# Designing a minibinder against a streptococcal thioesterase domain

A binder at this site has to complement mixed chemistry: hydrophobic side chains, charges of both signs and exposed backbone, spread over strands, helices and loops. Every polar group it buries must find a partner to repay the loss of water. The target was a thioesterase domain-containing protein from Streptococcus, and the starting design was a 79-residue minibinder.

Target sequence: MSDNHLHEIRVFENFDMVSFEKGHVIVTTEVVDKSLNYYGFAHGGYIFTLCDQISGLVSISTGFDAVTLQSSINYLKSGKLGDTLLIDGRCVHDGRTTKVVDVTVTNQLKQEVAKATFTMFVTGKRKDD

Starting design: MTELQYKARREANRQILEIILKTGKKLAGDGDPDGFKVKRNKADYKEDPDDPDVITVDLTVEVSVNGKSKTVTRTITVN

The predicted pose of the binder on its target:
């Protein structure tokens, strides 16, 4: 109860699908109490988990199952309680073995909160199993 | 937001994603998922003051692929 370093973070309760198209997926999320780190800003893991989920969905939208092989993320601006974050994932390389997904996170003022790149390793075609 | 409300949103989001992926795959068949698009995605949360331990969610999801589309509706009871 008083352990402020080990608090629950909720991700999947807290997004809305804005757009889902082949190679391009956009969601929004509202930064709420269960999105925050110890310091009262949007938790880096919360933002990263949404970016990773979107990268997986971008891969599936192209017809393939994939897992994350490598990623990098830069946190450019703090997310604050009550912010609406738009998470825009776009396939920028649609290879047979790998797909590369660029993800941008912007707030309601269109300021960049984070930018990430995910290399996805193709594990199979959704229809060929 | 109450714990039940969080639980309802989590389940609704899980089922919306399931519908998108399964319907998209079914519409694409063996082909490339050209034009894969969610045209509509809605969740209506209903609380009954006479039964505060239950939330009902009505989902509507419309998916299109290759010029074909399908609307899936579901009712979820969360308690």
């Amino acid at each position: 109860m008083s352990d402020n370093h080990l608090h629950e973070i909720r991700v999947f309760e807290n997004f809305d699908m804005v757009s889902f198209e082949k190679g391009h997926v956009i969601v929004t999320t509202e930064v709420v109490d269960k999105s925050l780190n110890y310091y009262g800003f949007a938790h880096g893991g919360y933002i990263f988990t949404l970016c990773d989920q979107i990268s997986g969905l971008v891969s599936i939208s192209t017809g393939f199952d994939a897992v994350t092989l490598q990623s990098s993320i830069n946190y450019l601006k703090s997310g604050k309680l009550g912010d609406t974050l738009l998470i825009d994932g776009r396939c920028v390389h649609d290879g047979r073995t790998t797909k590369v997904v660029d993800v941008t996170v912007t707030n309601q003022l269109k300021q960049e909160v984070a930018k990430a790149t995910f290399t996805m390793f193709v594990t199979g075609k959704r229809k060929d199993d | 937001m109450t714990e039940l409300q969080y639980k309802a949103r989590r389940e609704a989001n899980r089922q919306i994603l399931e519908i998108i992926l399964k319907t998209g795959k079914k519409l694409a068949g063996d082909g490339d998922p050209d034009g894969f698009k969610v045209k509509r995605n809605k969740a209506d949360y209903k609380e009954d003051p006479d039964d505060p331990d239950v939330i009902t969610v009505d989902l509507t999801v419309e998916v299109s692929v290759n010029g074909k589309s399908k609307t899936v509706t579901r009712t979820i009871t969360v308690n």

All structures and binding outcomes here were computed, and none was measured. Each variant was made from the best design at that point, called the parent, and compared with it.

## 1. Alanine in place of Val38

Binder Val38, in a loop, packed against target Phe20 and shared a backbone hydrogen bond with it. With alanine there, the design ranked about level with the parent, which was retained. The side-chain packing disappeared but the hydrogen bond survived, suggesting that the backbone was this position's main contribution.

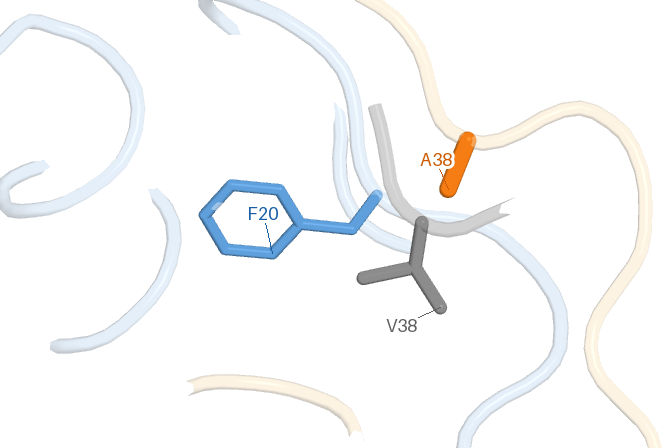
Alanine in place of binder Val38 beside target Phe20, with the old side chain gray, the new one orange and target residues blue. Only one of the repeated predictions is pictured each time, with dashes for its possible hydrogen bonds; the text counts only contacts that most of the models share.

## 2. Asparagine in place of Asp34, arginine in place of Phe36

In the same binder loop, Asp34 formed a salt bridge with target Lys22, and Phe36 lay against target Phe20. The variant ranked higher and became the parent.

Asn34 packed on target Lys22 and Thr62 and hydrogen-bonded to the backbone of Thr62 and Gly63, while Arg36 kept the Phe20 contact. An amide can both donate and accept hydrogen bonds, which suits exposed backbone, but the gain could not be assigned to either replacement alone.

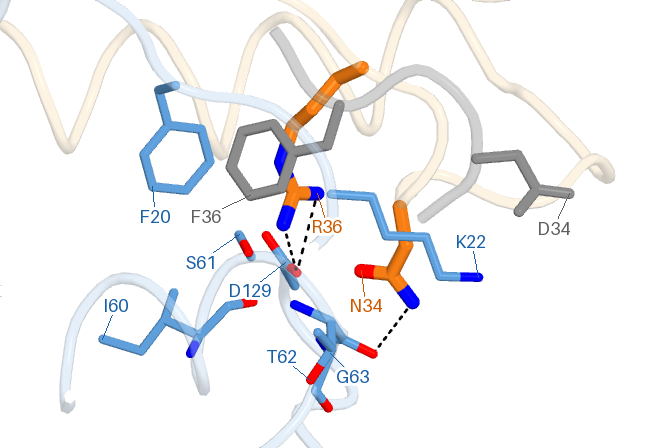
Binder replacements Asn34 and Arg36 with target Phe20, Lys22, Thr62 and Gly63.

## 3. Tyrosine in place of Arg10, asparagine in place of Arg36

Arg10, on the binder's first helix, packed against target Glu13 and formed a salt bridge with it; binder Arg36 rested on target Phe20. Replacing both sent the design far down the ranking, and the parent stayed. No reliable binding arrangement emerged. Two long, positive side chains had gone at once, so their effects could not be separated.

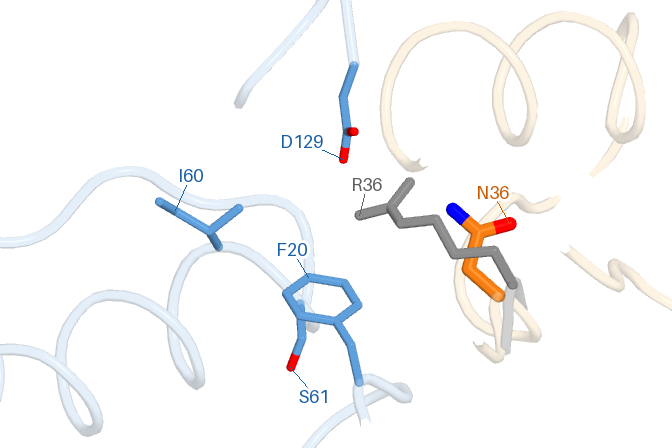
Asparagine in place of binder Arg36, overlaid on the parent's pose near target Phe20, Ile60 and Ser61.

## 4. Valine in place of Asn41

Asn41, on the binder's first strand, hydrogen-bonded to the backbone of target Met17. Valine made the modelled interaction much stronger, and this variant became the parent.

Val41 packed against target Met17. Elsewhere, binder Lys25 gained a salt bridge with target Asp128, and binder Arg36 a hydrogen bond to the backbone of target Ser61. Valine favors strands and offers methionine a nonpolar partner, which probably outweighed the lost hydrogen bond.

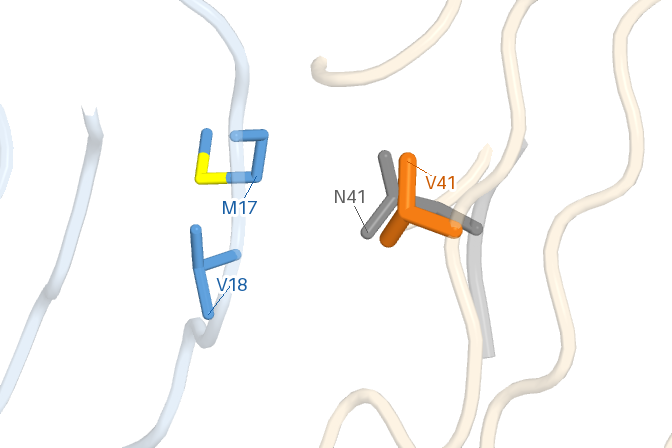
Valine in place of binder Asn41 beside target Met17 and Val18.

## 5. Asparagine in place of Tyr6

On the binder's helix, Tyr6 lay against target Arg10 and Glu13. The variant ranked far lower and was dropped.

Asn6 reached only Glu13. Contacts also shifted at a distance, with target Asp128 exchanging binder Lys25 for Arg36 as its salt-bridge partner. A broad ring probably covers the two long target side chains better than a short amide, which is also less favorable in a helix.

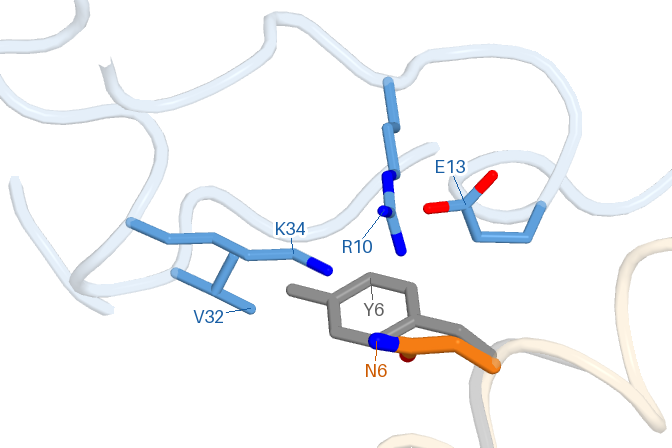
Asparagine in place of binder Tyr6 with target Arg10, Glu13, Val32 and Lys34.

## 6. Alanine in place of Val38, on the updated parent

Binder Val38 still had its packing and backbone hydrogen bond with target Phe20, now in a design carrying Asn34, Arg36 and Val41. This time alanine ranked higher, and it was carried forward.

Again only the backbone bond remained locally. Binder Met1, Tyr6 and Leu21 gained contacts with target Val32, Lys34 and Asp128, respectively, while others were lost, including the salt bridge from binder Arg9 to target Asp16. The smaller side chain may have let the binder settle differently. Together with variant 1, this showed that a replacement's value can depend on its background.

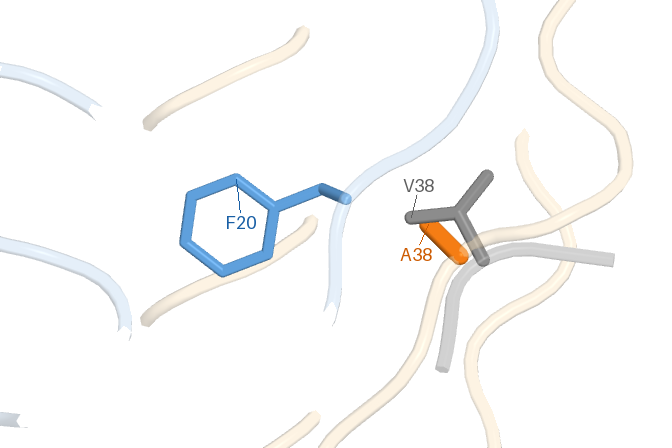
Alanine in place of binder Val38 next to target Phe20.

## 7. Tyrosine in place of Arg9

Arg9 of the binder's helix packed on target Glu13. With tyrosine, the design ranked far below the parent and was set aside. Its position on the target was uncertain, leaving no new contacts to interpret. A flexible cation plausibly suits this acidic neighborhood better than a rigid, neutral ring.

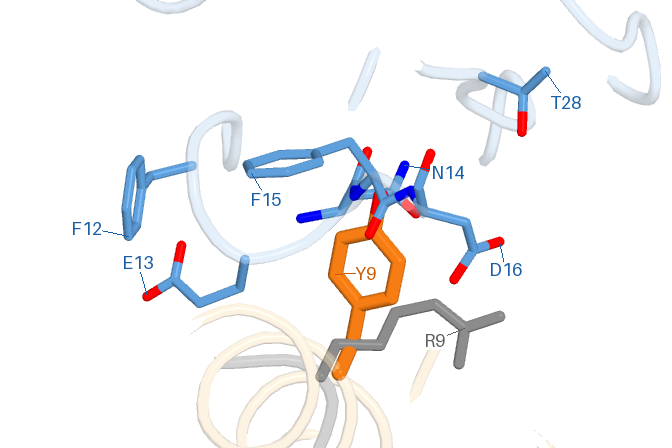
Tyrosine in place of binder Arg9, overlaid on the parent's pose near target Glu13, Asn14 and Asp16.

## 8. Asparagine in place of Leu21

Binder Leu21, further along the helix, touched target Phe20, Ile60 and Asp128. The modelled interaction became much weaker, so leucine stayed.

Asn21 only grazed Asp128, and binder Ile20 lost its contact with target Met17. Although binder Leu17 picked up target Met17 and Phe20, this apparently could not make up for putting a polar amide against a hydrophobic patch.

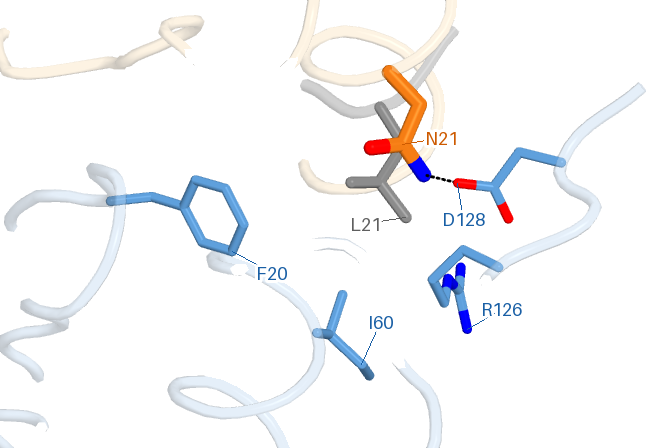
Asparagine in place of binder Leu21 with target Phe20, Ile60 and Asp128.

## 9. Aspartate in place of both Glu3 and Asn13

On the binder's helix, Glu3 formed a salt bridge with target Arg10 while lying near the like-charged target Glu8. Binder Asn13 packed on target Phe15 and hydrogen-bonded to its backbone. The pair ranked far lower and was discarded.

No dependable pose was found. Aspartate lacks asparagine's hydrogen-bond donor and would bring negative charge near target Glu13 and Asp16, though this variant alone could not single out either replacement.

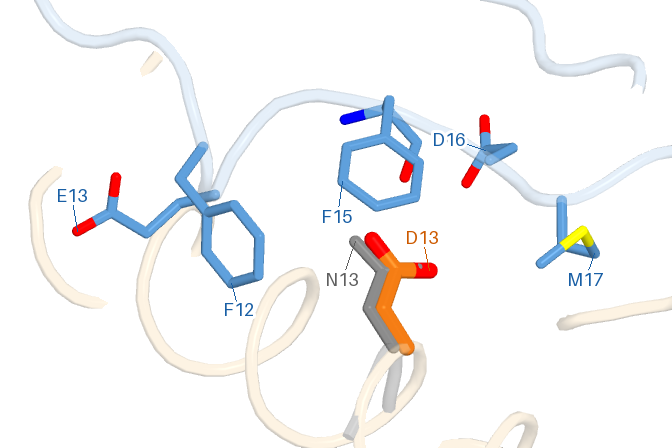
Aspartate in place of binder Asn13, overlaid on the parent's pose near target Glu13, Phe15 and Asp16.

## 10. Glutamate in place of Arg9, proline in place of Lys25

Binder Arg9 lay on target Glu13, while Lys25, late in the binder's helix, packed on target Asp128 and formed a salt bridge with Asp129. This variant fell far below the parent and was not kept.

The model could not place it with confidence. Glutamate might repel target Glu13, and proline removes a charge partner and can disrupt a helix. Either could have been responsible.

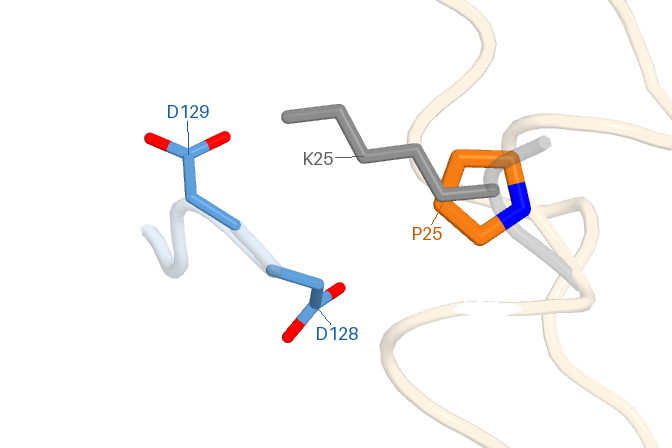
Proline in place of binder Lys25, overlaid on the parent's pose beside target Asp128 and Asp129.

## 11. Tyrosine in place of Arg10

Binder Arg10, with its packing and salt bridge to target Glu13, was now replaced on its own. The design ranked far lower, leaving the parent unchanged. As in variant 3, no convincing pose emerged. Tyrosine offers packing surface but no positive charge, so the salt bridge was probably important.

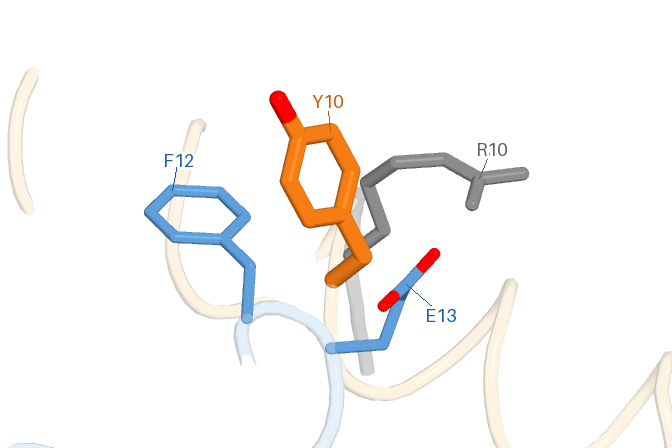
Tyrosine in place of binder Arg10, overlaid on the parent's pose near target Phe12 and Glu13.

## 12. Threonine in place of Lys39

Lys39, in the binder's loop, lay along target Glu21 and formed a salt bridge with it. Threonine greatly weakened the modelled interaction and was not adopted.

Thr39 touched target Ser19 instead, and the distant salt bridge between binder Arg10 and target Glu13 was lost too, although binder Arg9 regained one with target Asp16. Lysine's reach and charge probably helped hold the loop in position.

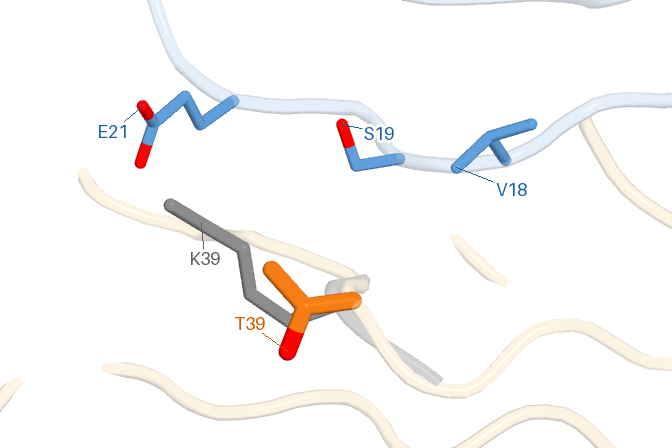
Threonine in place of binder Lys39 with target Val18, Ser19 and Glu21.

## 13. Methionine in place of both Arg9 and Ala38

Binder Arg9 packed on target Glu13, and binder Ala38 made the backbone hydrogen bond to target Phe20. The double replacement ranked far lower, and the parent was retained.

The resulting pose was too uncertain to read. Lost charge at binder position 9 or added bulk at 38 could explain the drop, but neither was isolated.

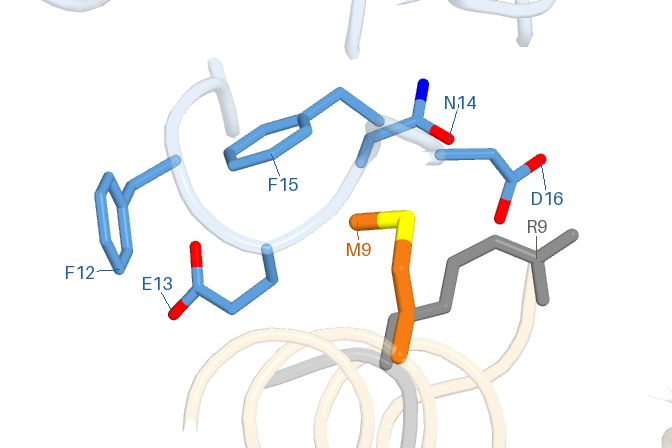
Methionine in place of binder Arg9, overlaid on the parent's pose near target Glu13 and Asp16.

## 14. Lysine in place of Arg36

In this parent, binder Arg36 formed a salt bridge with target Asp128. Lysine ranked far lower, so arginine remained.

Lys36 packed on target Phe20 without making that bridge. Binder Lys25 also lost its salt bridge with target Asp129, and binder Asn34 its hydrogen bond to target Gly63. Positive charge alone seemed insufficient; arginine's longer reach and broad guanidinium group probably mattered.

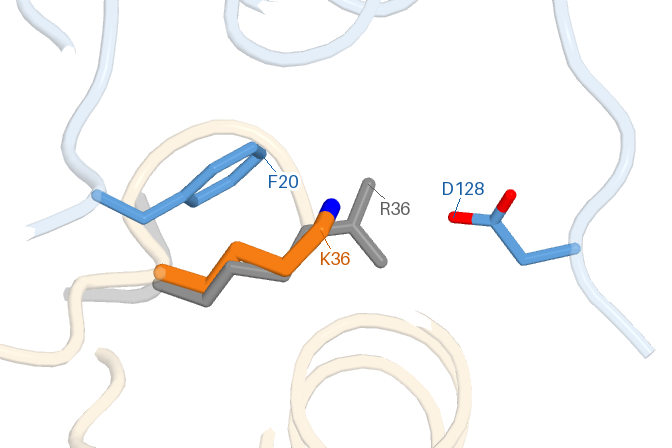
Lysine in place of binder Arg36 with target Phe20 and Asp128.

## 15. Aspartate in place of Arg10

This replacement reversed the charge of binder Arg10, the salt-bridge partner of target Glu13. The variant ranked far beneath the parent and was dropped.

The binder adopted a different pose, in which Asp10 just brushed target Gln53. Repulsion from Glu13 may have contributed, but since neutral tyrosine also ranked far lower, losing the cation was the simpler explanation.

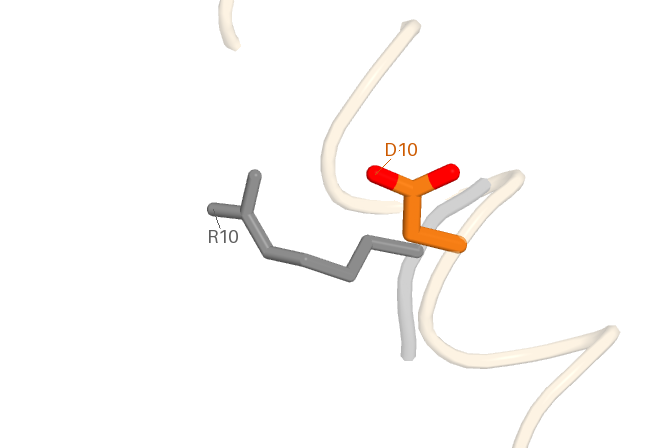
Aspartate in place of binder Arg10, with the parent overlaid on the variant's pose and no target residue near enough to draw.

## 16. Methionine in place of Leu17, threonine in place of Leu21

Binder Leu17 packed on target Leu57, and binder Leu21 on target Phe20, Ile60 and Asp128. The design ranked lower and was not carried forward.

The binder's new Met17 touched target Phe20, and its Thr21 touched target Asp129, so neither position met Leu57 or Ile60. Poorer hydrophobic coverage was the likely cause. The drop was milder than with Asn21, but the paired replacements left the reason open.

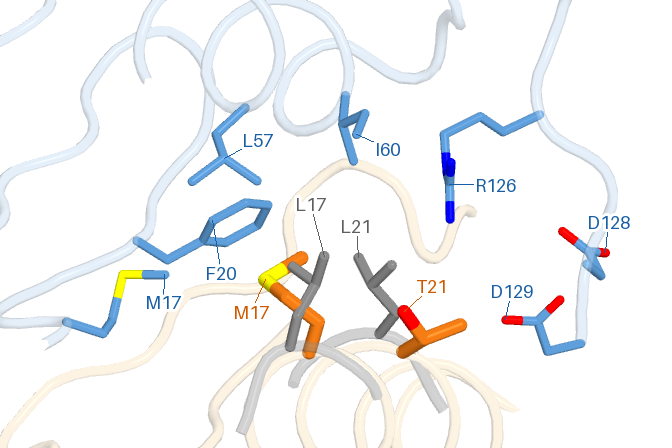
Binder replacements Met17 and Thr21 with target Phe20, Leu57, Ile60 and Asp129.

## 17. Aspartate in place of Glu3

Binder Glu3 paired with target Arg10 and sat close to target Glu8. Shortening it left the ranking essentially unchanged, and the parent was kept.

Asp3 preserved the salt bridge and avoided Glu8, while binder Met1 and Ile20 lost packing on target Val32 and Met17, respectively. Either acid appeared to serve here, which pointed to Asp13 as the likely cause of the drop in variant 9.

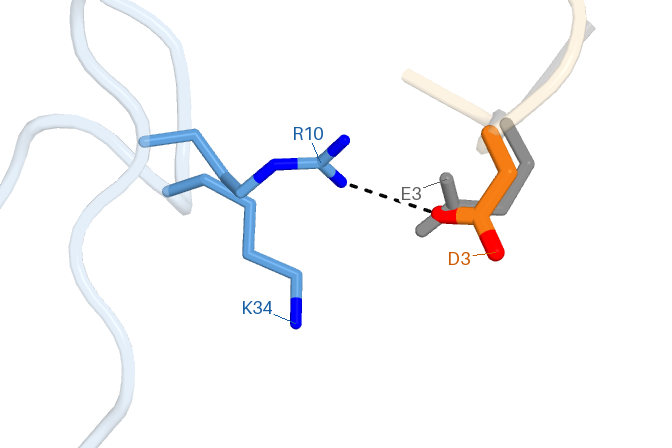
Aspartate in place of binder Glu3 with target Arg10 and Lys34.

## 18. Asparagine in place of Arg36

Binder Arg36, salt-bridged to target Asp128, was changed to asparagine with no accompanying replacement. The modelled interaction grew much weaker, and the parent stood.

Asn36 made no lasting contact with the target. New contacts from binder Arg9 to target Asp16 and from binder Asn13 to target Phe12 did not compensate. As with lysine, the side chain probably lacked the reach and shape to engage Asp128.

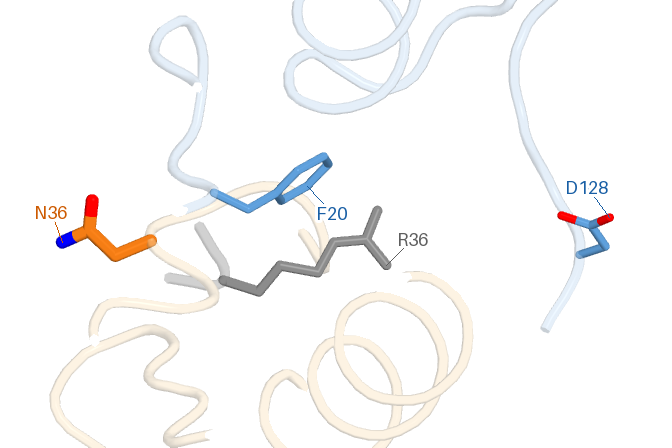
Asparagine in place of binder Arg36 with target Phe20 and Asp128.

## 19. Arginine in place of Ala38

Binder Ala38 met target Phe20 through their backbone hydrogen bond. With arginine, the design ranked far lower and was discarded.

The binder took up another pose, and Arg38 found no consistent target partner. Alanine and valine had both allowed the backbones to meet, so a long, charged side chain probably obstructed that close approach.

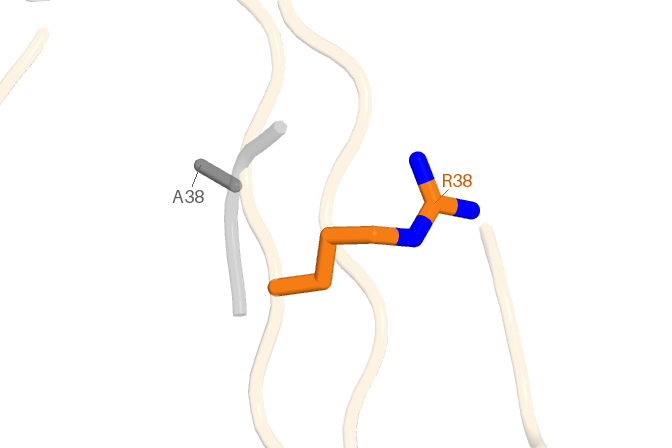
Arginine in place of binder Ala38, with the parent overlaid on the variant's pose and no target residue near enough to draw.

## The best design

Variant 6 was the best overall, carrying Asn34, Arg36, Ala38 and Val41. It ranked far higher than the starting design, and its interface was predicted with confidence.

Final design: MTELQYKARREANRQILEIILKTGKKLAGDGDPNGRKAKRVKADYKEDPDDPDVITVDLTVEVSVNGKSKTVTRTITVN

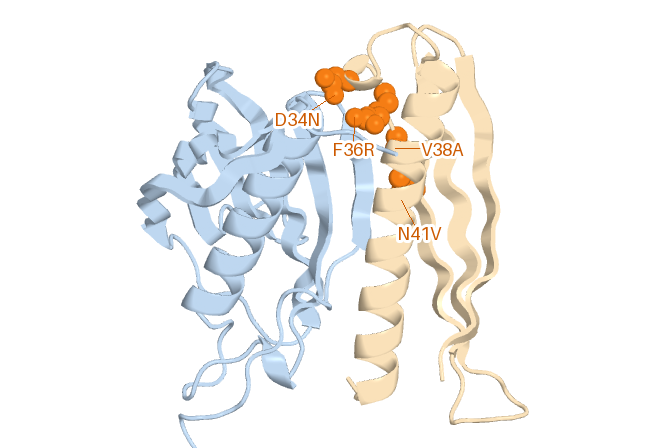
The final complex, with the target pale blue, the binder pale orange and side chains that differ from the start as orange spheres.

## What this target wants from a binder

The predictions favored nonpolar side chains against target Met17, Phe20, Leu57 and Ile60. Valine at binder position 41 and leucine at 21 had the clearest support, with Ile16, Leu17 and Ile20 completing the surface. Beside them, a small residue at binder position 38, preferably alanine, allowed backbone pairing with target Phe20.

Around that patch, the predictions favored long cations facing the target's acids: binder Arg9 and Arg10 at Glu13, Lys39 at Glu21, and Arg36 at Asp128, where lysine was no substitute. Binder Tyr6 was preferred over asparagine against target Arg10 and Glu13, and binder position 3 accepted either acid opposite target Arg10. Binder Asn13 and Asn34 bonded to target backbone, and binder Lys25 paired with target Asp129, although none of these was changed on its own.

By these predictions, the things to avoid are removing those cations, placing a polar residue at binder position 21, putting a long, charged side chain at 38 and, probably, introducing an acid at 13.